Target, a glutaredoxin from Eubacteriales: MKSFKMFYMKGCPYCRTALRVLDELKETQEKYSSVEIELIEENEQPEIAGQYDYYHVPTVYVDERKVFETQPGDSEKVIRENLIRAFDLALD
Starting binder, a nanobody: QVQLQESGGGLVQAGGSLRLSCAASGNSLDFSSMGWYRQAPGKEREFVAAINRNGRTKYADSVKGRFTISRDNAKNTVYLQMNSLKPEDTAVYYCASSSAYYWGQGTQVTVSS

Folding the sequences together gives this model.
Amino acid sequence: MKSFKMFYMKGCPYCRTALRVLDELKETQEKYSSVEIELIEENEQPEIAGQYDYYHVPTVYVDERKVFETQPGDSEKVIRENLIRAFDLALD
Amino acid sequence: QVQLQESGGGLVQAGGSLRLSCAASGNSLDFSSMGWYRQAPGKEREFVAAINRNGRTKYADSVKGRFTISRDNAKNTVYLQMNSLKPEDTAVYYCASSSAYYWGQGTQVTVSS
């Protein structure tokens, strides 16, 4: 199974949306329930966050490849679609 | 809570320079990415420049070679050096954190021809 990392920041509305959507997808989609998600808060684990080049949160890496980086203005639909794609890549 | 305060805006002639500052208070931003955005009247806010925690930078094509973003973590401050300013650079400039959840109030830059 490929690694699934999501970098986030406490207090970030996009991150709050992404965390909720991750839970929903794992609860409602049997195939995703087994995917182990490593959540990294960038200010609590700066040594880990510093190994990755991203500018916005949330940002998702699958098998150490960036597959989604949120941009200001991204909707919940965009976040959900990209999280689904990340899950599918992790299972591929 | 993080609060961001921009400063350094003003009126300048085309071809001139300005240096914008963004001071952060509250939580430390040593490990956060920071960026500059701008909004001209009647237009959508657009990306200008960003610097990540590793010191790598990105720029909008329209400002590459003219603007430089930098940071001073000891002062918890991010800078935007703007050279060779054009009338099209006229806008309110905002700094923002990596989440784009923490925004400053903006500083006006007006470039006259």

Glutaredoxins are small proteins that carry out thiol-disulfide exchange. Residues are numbered sequentially along each chain as shown, not by an antibody scheme. Both the structures and the effects on binding described here are computed, the latter from how a structure prediction model scores the interface; nothing is measured.

The modelled site combines loops and a helix edge on the target. Glu42 supplies negative charge, Pro46, Ala49 and Gly50 form a compact surface, and Met9, Tyr55, His56 and Pro72 offer greasy or aromatic contacts. In the starting binder, CDR2 does much of the work: Arg53 forms a salt bridge with the target's Glu42, Arg56 forms one with its Asp53, and Asn52 and Asn54 add hydrogen bonds. CDR1 and CDR3 cover the rest. Each trial modifies the best design so far, called the reference.

The first trial is L29S + S32P + S99R. In the reference, the binder's Leu29 has no steady target contact, Ser32 grazes the target's Glu42 and Asn43, and Ser99 rests against its Cys12. When the three substitutions are introduced into the reference, binding to the target is predicted to be greatly weakened. The model settles on no dependable placement, so the contacts cannot explain the result. The reference stays as it was.

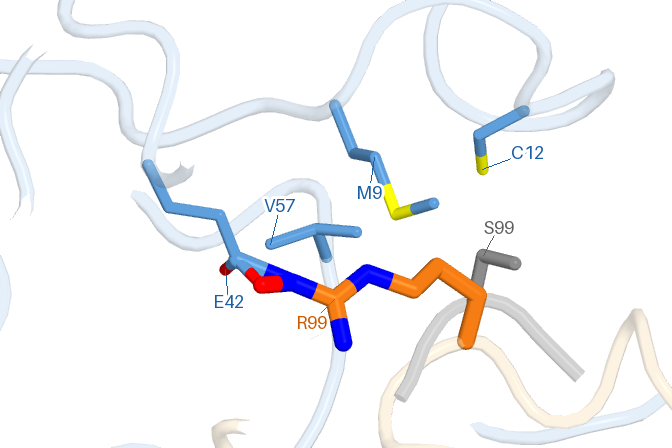
S99R in CDR3, with the old side chain in gray, the new one in orange, and the target's Met9, Cys12, Glu42 and Val57 in blue. These views use one predicted model apiece and draw its polar contacts as dashes; the discussion ignores those that don't recur across predictions.

The second trial is L29S + N54G + S98L. The binder's Asn54 hydrogen-bonds to the target's Asp53 and to the backbone of Gly50 and Tyr52, while Ser98 bonds to Glu42 and Val57. Following these substitutions, the binder is predicted to bind the target more strongly. The pose shifts: binder Leu98 now lies against the target's Tyr55 and His56, Ser29 meets Asn43, and Gly54 only skims Gly50. Greasy contact from Leu98 may help offset the lost hydrogen bonds, though the three changes are not separated. This variant becomes the reference.

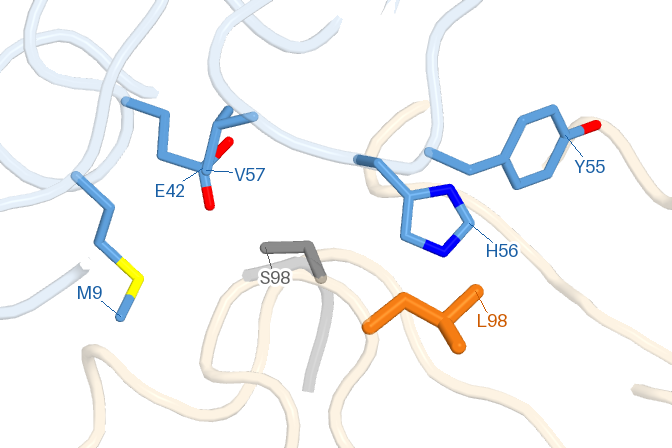
S98L in CDR3, near the target's Met9, Glu42, Tyr55, His56 and Val57.

The third trial is R53Q + A100F. The binder's Arg53 bonds to the backbone of the target's Glu42 and to Asn43, and lies over Pro46, Ala49 and Gly50; Ala100 grazes Met9. For this variant, binding to the target is predicted to deteriorate. Phe100 gains fuller contact with Met9, but Gln53 keeps only the bond to Glu42's backbone. The shorter, uncharged glutamine probably grips this surface less well. The reference is unchanged.

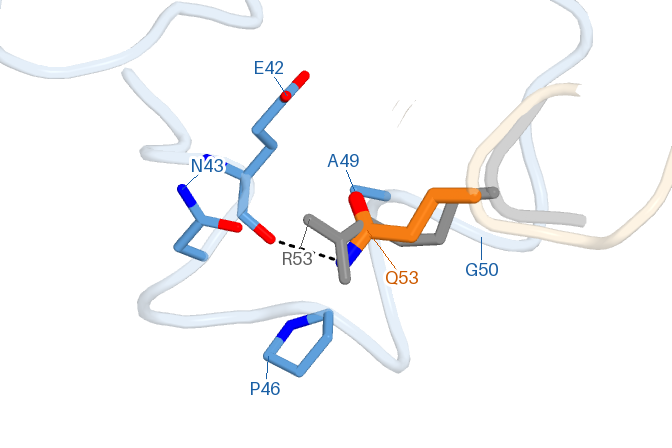
R53Q in CDR2, beside the target's Glu42, Asn43, Pro46, Ala49 and Gly50.

The fourth trial is D30Y + S33A. In CDR1, the binder's Asp30 skims the target's Met9, while Ser33 touches Tyr55 and hydrogen-bonds to its backbone. It is through D30Y + S33A that the binder is modified, and its predicted affinity for the target rises. Tyr30 now rests fully on Met9, and Ala33 keeps the Tyr55 contact without the hydrogen bond. The larger aromatic surface at position 30 may contribute, but the pair is not tested apart. Both substitutions are carried forward.

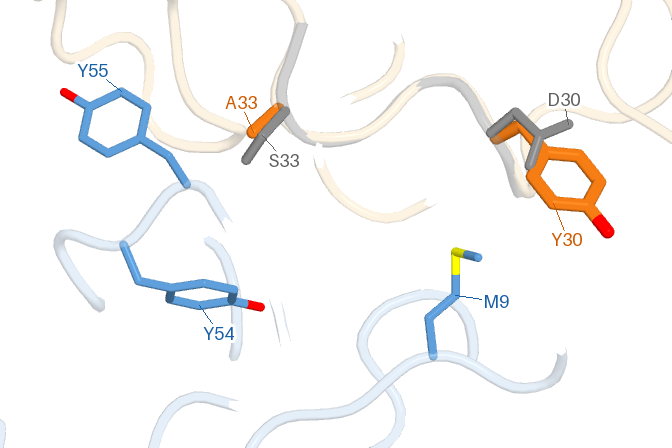
S33A and D30Y in CDR1, near the target's Met9, Tyr54 and Tyr55.

The fifth trial is S99R + A100G. In CDR3, the binder's Ser99 touches the target's Met9 and hydrogen-bonds to Glu42; Ala100 grazes Met9. When both substitutions enter the reference, predicted binding to the target is improved. Arg99 forms a salt bridge with Glu42, bonds to the backbone of Tyr55, and reaches Met9 and Val57, while Gly100 has no steady contact. Opposite charges at Arg99 and Glu42 offer a likely reason. The variant becomes the reference, although S99R also appeared in the unsuccessful first combination, so its effect may depend on its surroundings.

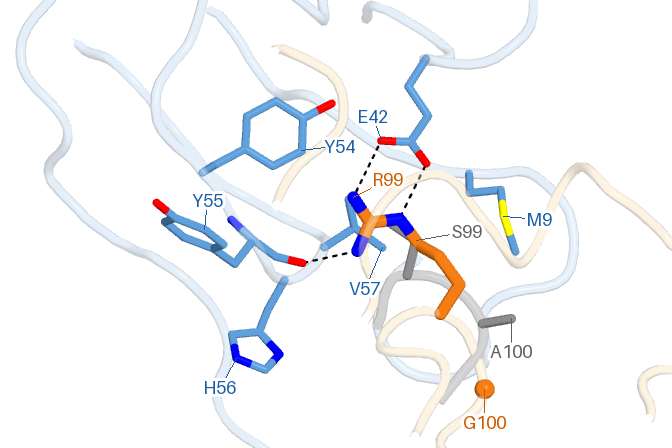
S99R and A100G in CDR3, with the target's Met9, Glu42, Tyr54, Tyr55, His56 and Val57.

The sixth trial is S29F + Y30S + R99Q. The binder's Ser29 lightly touches the target's Met9, Glu42 and Asn43, Tyr30 covers Met9, and Arg99 holds Glu42. Following these substitutions, the binder is predicted to bind the target much more weakly. Phe29 and Ser30 make no steady contact, and Gln99 keeps Met9 and Val57 but loses Glu42. Losing the charge pairing probably matters, though three changes share the result. The reference stands.

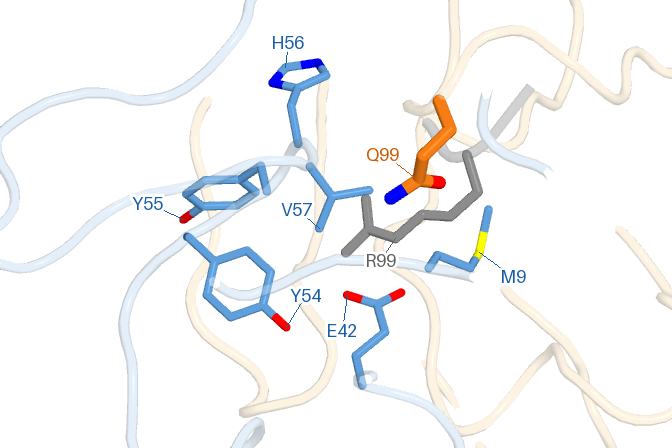
R99Q in CDR3, near the target's Met9, Glu42, Tyr54, Tyr55, His56 and Val57.

The seventh trial is S29R + S32R + R56T. The binder's Ser29 grazes the target's Met9, Glu42 and Asn43, Ser32 hydrogen-bonds to Glu42, and Arg56 lies against Asp53. For this variant, binding to the target is predicted to deteriorate sharply. Arg29 reaches Met9 and Asn43, and Arg32 pairs with Glu42, but binder Arg53 loses its own contacts with that glutamate; Thr56 only skims Asp53 and Tyr55. One acidic residue probably cannot satisfy every added arginine. The reference is kept.

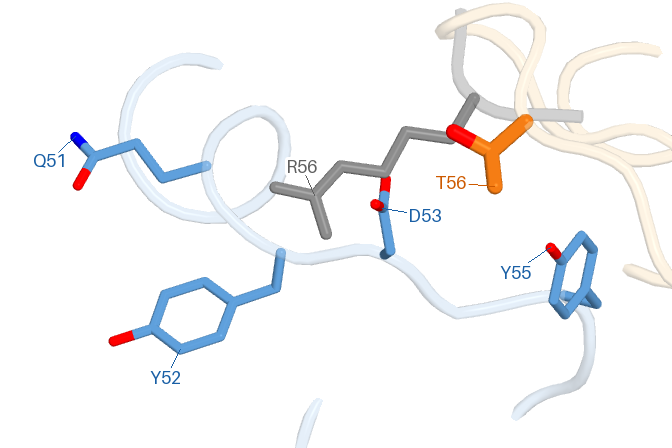
R56T in CDR2, near the target's Gln51, Tyr52, Asp53 and Tyr55.

The eighth trial is A33P + R56Q. The binder's Ala33 rests on the target's Tyr55, and Arg56 on Asp53. It is through A33P + R56Q that the binder is modified, and its predicted affinity for the target falls. Both new side chains keep those contacts, but binder Ser32 loses its bond to Glu42, and Arg53 loses both its bond to Glu42's backbone and its contact with Pro46. Glutamine also lacks arginine's positive charge opposite Asp53, a possible contributor. Neither substitution is retained.

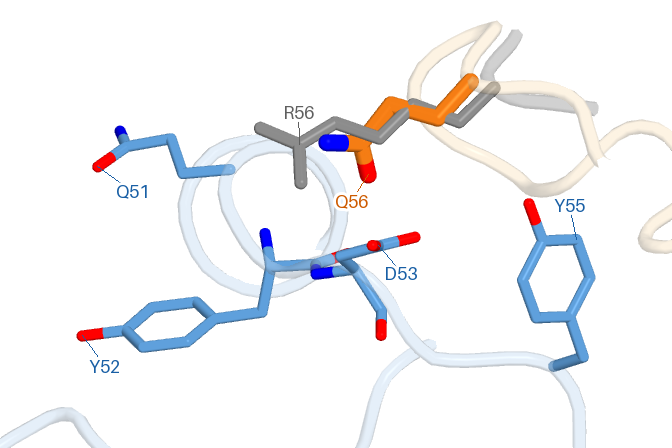
R56Q in CDR2, near the target's Gln51, Tyr52, Asp53 and Tyr55.

The ninth trial is S29Y + A33L + G54H. The binder's Ser29 lightly touches the target's Met9, Glu42 and Asn43, Ala33 rests on Tyr55, and Gly54 brushes Gly50. When these substitutions are introduced into the reference, binding to the target is predicted to be greatly weakened. No reliable pose emerges. All three new side chains are larger, so crowding is possible, but the model does not show where. The reference remains in place.

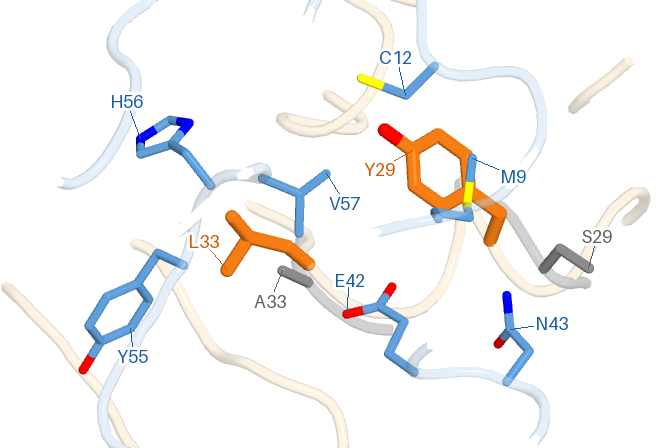
S29Y and A33L laid onto the earlier design's pose, with the target's Met9, Cys12, Glu42, Asn43, Tyr55, His56 and Val57.

The tenth trial is N52L + L98S + Y101A. The binder's Asn52 touches the target's Tyr55 and hydrogen-bonds to the backbone of Tyr54; Leu98 covers His56; Tyr101 bonds to His56 and also meets Pro72. Following these substitutions, the binder is predicted to bind the target far more weakly. The model cannot place it with confidence. Leucine cannot replace asparagine's side-chain hydrogen bond, one plausible cost among three changes. The reference does not change.

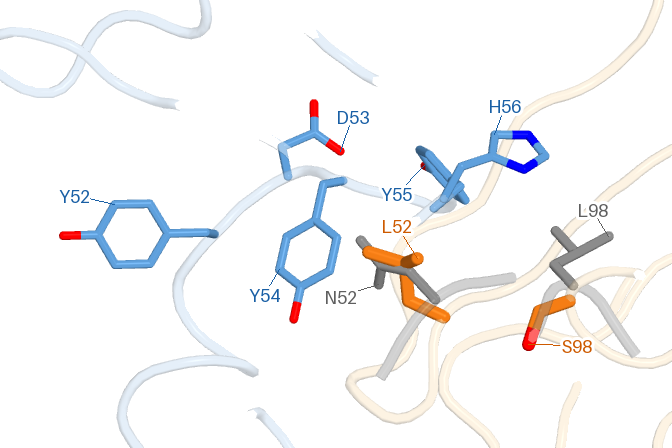
N52L and L98S laid onto the earlier design's pose, near the target's Tyr52, Asp53, Tyr54, Tyr55 and His56.

The eleventh trial is Y30F + N52H. The binder's Tyr30 rests on the target's Met9, while Asn52 touches Tyr55 and bonds to Tyr54's backbone. For this variant, binding to the target is predicted to deteriorate greatly. Phe30 still covers Met9 and His52 still meets Tyr55, but the bond to Tyr54 disappears, and binder Arg53 loses its contacts with Glu42. That lost charge pairing probably contributes; which substitution causes it is unclear. The reference persists.

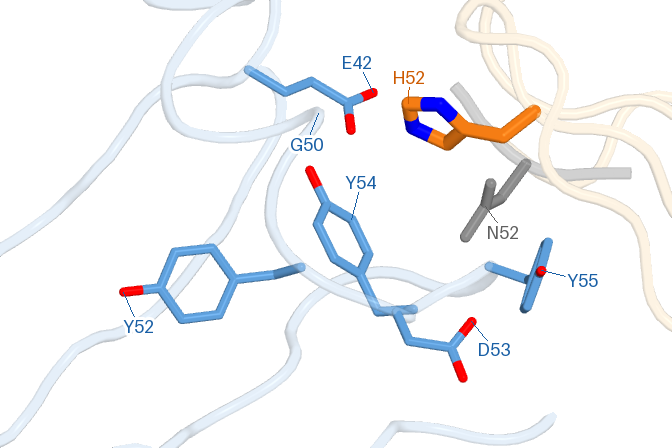
N52H in CDR2, near the target's Glu42, Gly50, Tyr52, Asp53, Tyr54 and Tyr55.

The twelfth trial is Y30G + G54Y. The binder's Tyr30 covers the target's Met9, and Gly54 barely reaches Gly50. It is through Y30G + G54Y that the binder is modified, and its predicted affinity for the target falls steeply. Gly30 makes no steady contact. Tyr54 gains contact with Pro46, Ala49 and Gly50 and bonds to Pro46's backbone, yet binder Ser32 and Arg53 lose interactions with Glu42. The bulky tyrosine may disturb its neighbors despite its own gains. The reference is retained.

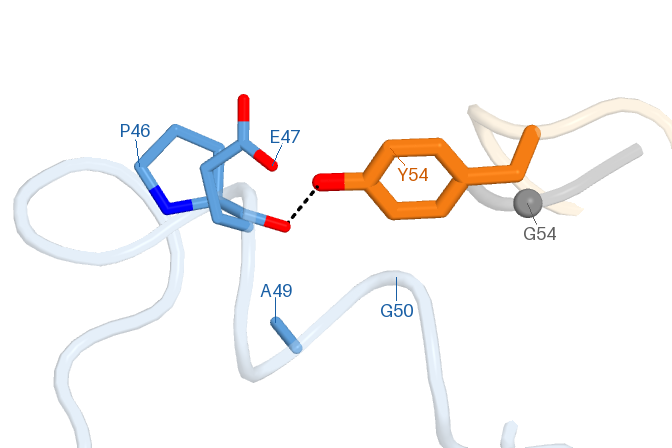
G54Y in CDR2, beside the target's Pro46, Glu47, Ala49 and Gly50.

The thirteenth trial is S29H + F31T + S32P. In CDR1, the binder's Ser29 grazes the target's Met9, Glu42 and Asn43, Phe31 has no steady contact, and Ser32 hydrogen-bonds to Glu42. When these substitutions enter the reference, predicted binding to the target is improved. His29 rests more firmly on Asn43, Thr31 still makes no steady contact, and Pro32 only skims Glu42. These modest contact changes do not fully explain the gain. All three substitutions are carried forward.

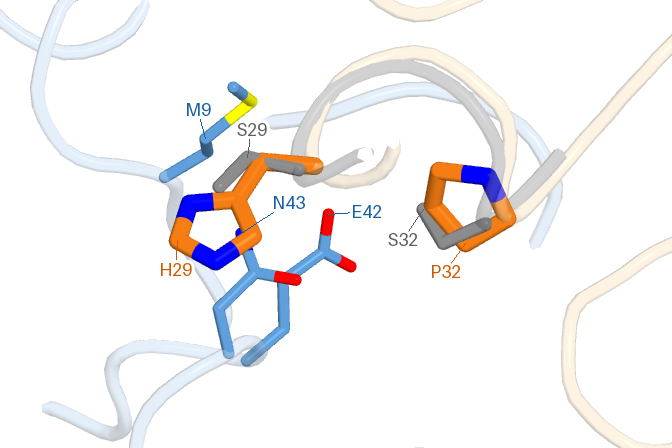
S29H and S32P in CDR1, near the target's Met9, Glu42 and Asn43.

The fourteenth trial is R56G + R99Q. The binder's Arg56 lies against the target's Asp53, and Arg99 forms a salt bridge with Glu42 while touching Met9 and Val57. Following these substitutions, the binder is predicted to bind the target much more weakly. Gly56 offers only a backbone hydrogen bond to Tyr55, and Gln99 retains Met9 and Val57 but not Glu42. Removing two positive charges opposite acidic residues is a likely reason. The reference stays.

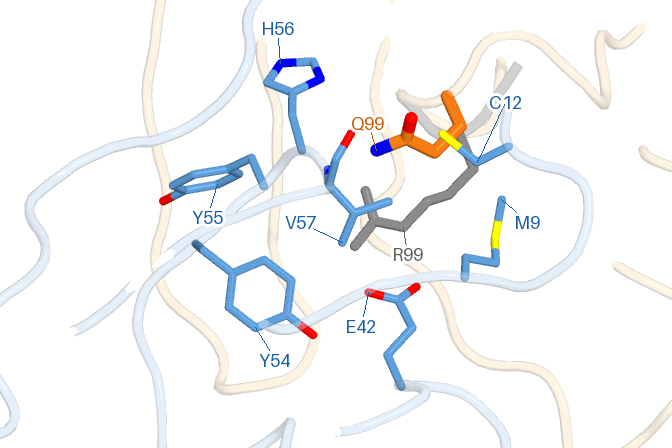
R99Q in CDR3, with the target's Met9, Cys12, Glu42, Tyr54, Tyr55, His56 and Val57.

The fifteenth trial is N52L + L98N. The binder's Asn52 bonds to the backbone of the target's Tyr54 and touches Tyr55, while Leu98 rests on His56. For this variant, binding to the target is predicted to deteriorate severely. No trustworthy pose is available. The swap puts a greasy side chain where a polar one bonds and a polar one where a greasy one rests, a plausible mismatch at both positions. The reference is unaltered.

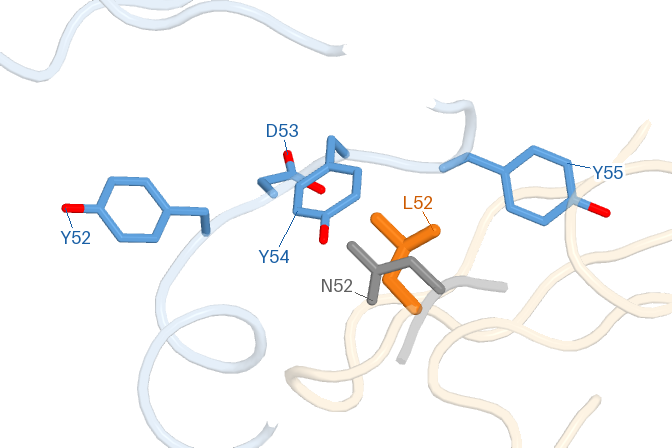
N52L in CDR2, near the target's Tyr52, Asp53, Tyr54 and Tyr55.

The sixteenth trial is H29S + Y101G. The binder's His29 rests on the target's Asn43; Tyr101 touches Tyr14, His56 and Pro72 and hydrogen-bonds to His56. It is through H29S + Y101G that the binder is modified, and its predicted affinity for the target holds roughly steady. Ser29 only skims Met9 and Asn43, and Gly101 makes no steady contact. The lost contacts would suggest a cost, so they do not explain this result. The reference is not replaced.

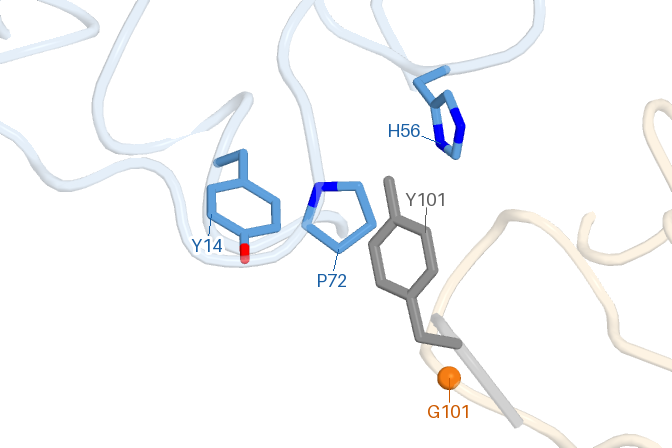
Y101G in CDR3, near the target's Tyr14, His56 and Pro72.

The seventeenth trial is Y30T + P32R. The binder's Tyr30 covers the target's Met9, and Pro32 skims Glu42. When both substitutions are introduced into the reference, binding to the target is predicted to be greatly weakened. The model finds no dependable pose. Threonine offers less surface than tyrosine for Met9, which may contribute, but the contacts cannot settle the matter. The reference remains the design from the thirteenth trial.

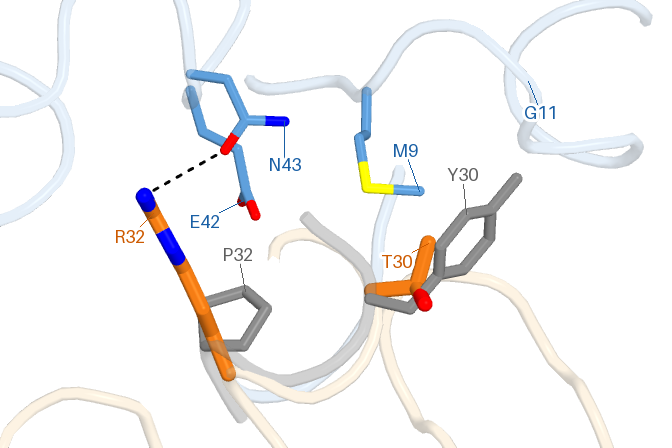
P32R and Y30T in CDR1, near the target's Met9, Gly11, Glu42 and Asn43.

That design is the overall best, with predicted binding far stronger than the starting binder's. It combines L29H, D30Y, F31T, S32P, S33A, N54G, S98L, S99R and A100G.
Best design: QVQLQESGGGLVQAGGSLRLSCAASGNSHYTPAMGWYRQAPGKEREFVAAINRGGRTKYADSVKGRFTISRDNAKNTVYLQMNSLKPEDTAVYYCASLRGYYWGQGTQVTVSS

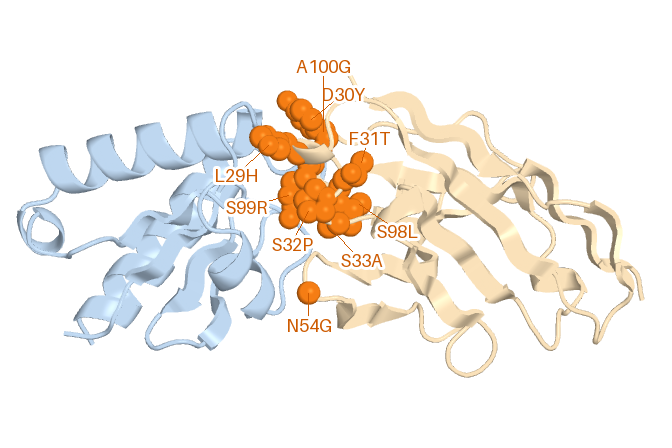
The whole complex, with the target in pale blue, the binder in pale orange, and side chains that differ from the start as orange spheres.

What this target wants from a binder, as far as the predictions go, is positive charge around Glu42. They favor arginine at binder positions 53 and 99, both of which pair with that glutamate in the best design. Glutamine falls short in every combination tried at either position. More arginine is not automatically better: both combinations with arginine at position 32 fare badly. Arginine at position 56, facing the target's Asp53, also looks worth keeping, since threonine, glutamine and glycine all appear only in weaker variants.

Between these charges, the predictions favor asparagine at position 52, which reaches the backbone of Tyr54, and leucine at 98, against His56. Tyrosine at 30 suits Met9, though phenylalanine keeps that contact in a losing pair, so contact alone is not the whole story. Small residues seem preferable at two tight spots: alanine at 33, beneath Tyr55's aromatic surface, and glycine at 54, near Gly50. Proline or leucine at 33, and histidine or tyrosine at 54, occur only in weaker combinations.

Other positions are less certain. Position 29 tolerates serine or histidine, and the Tyr101 contacts appear dispensable when glycine replaces tyrosine alongside H29S. Because every trial changes several residues at once, these preferences are cautious inferences. The first trial adds a warning: L29S, S32P and S99R fail together, yet each later appears in an improved combination. The predictions therefore favor judging a substitution in its surroundings, protecting the arginine contacts with Glu42, and distrusting added bulk even when it brings new contacts.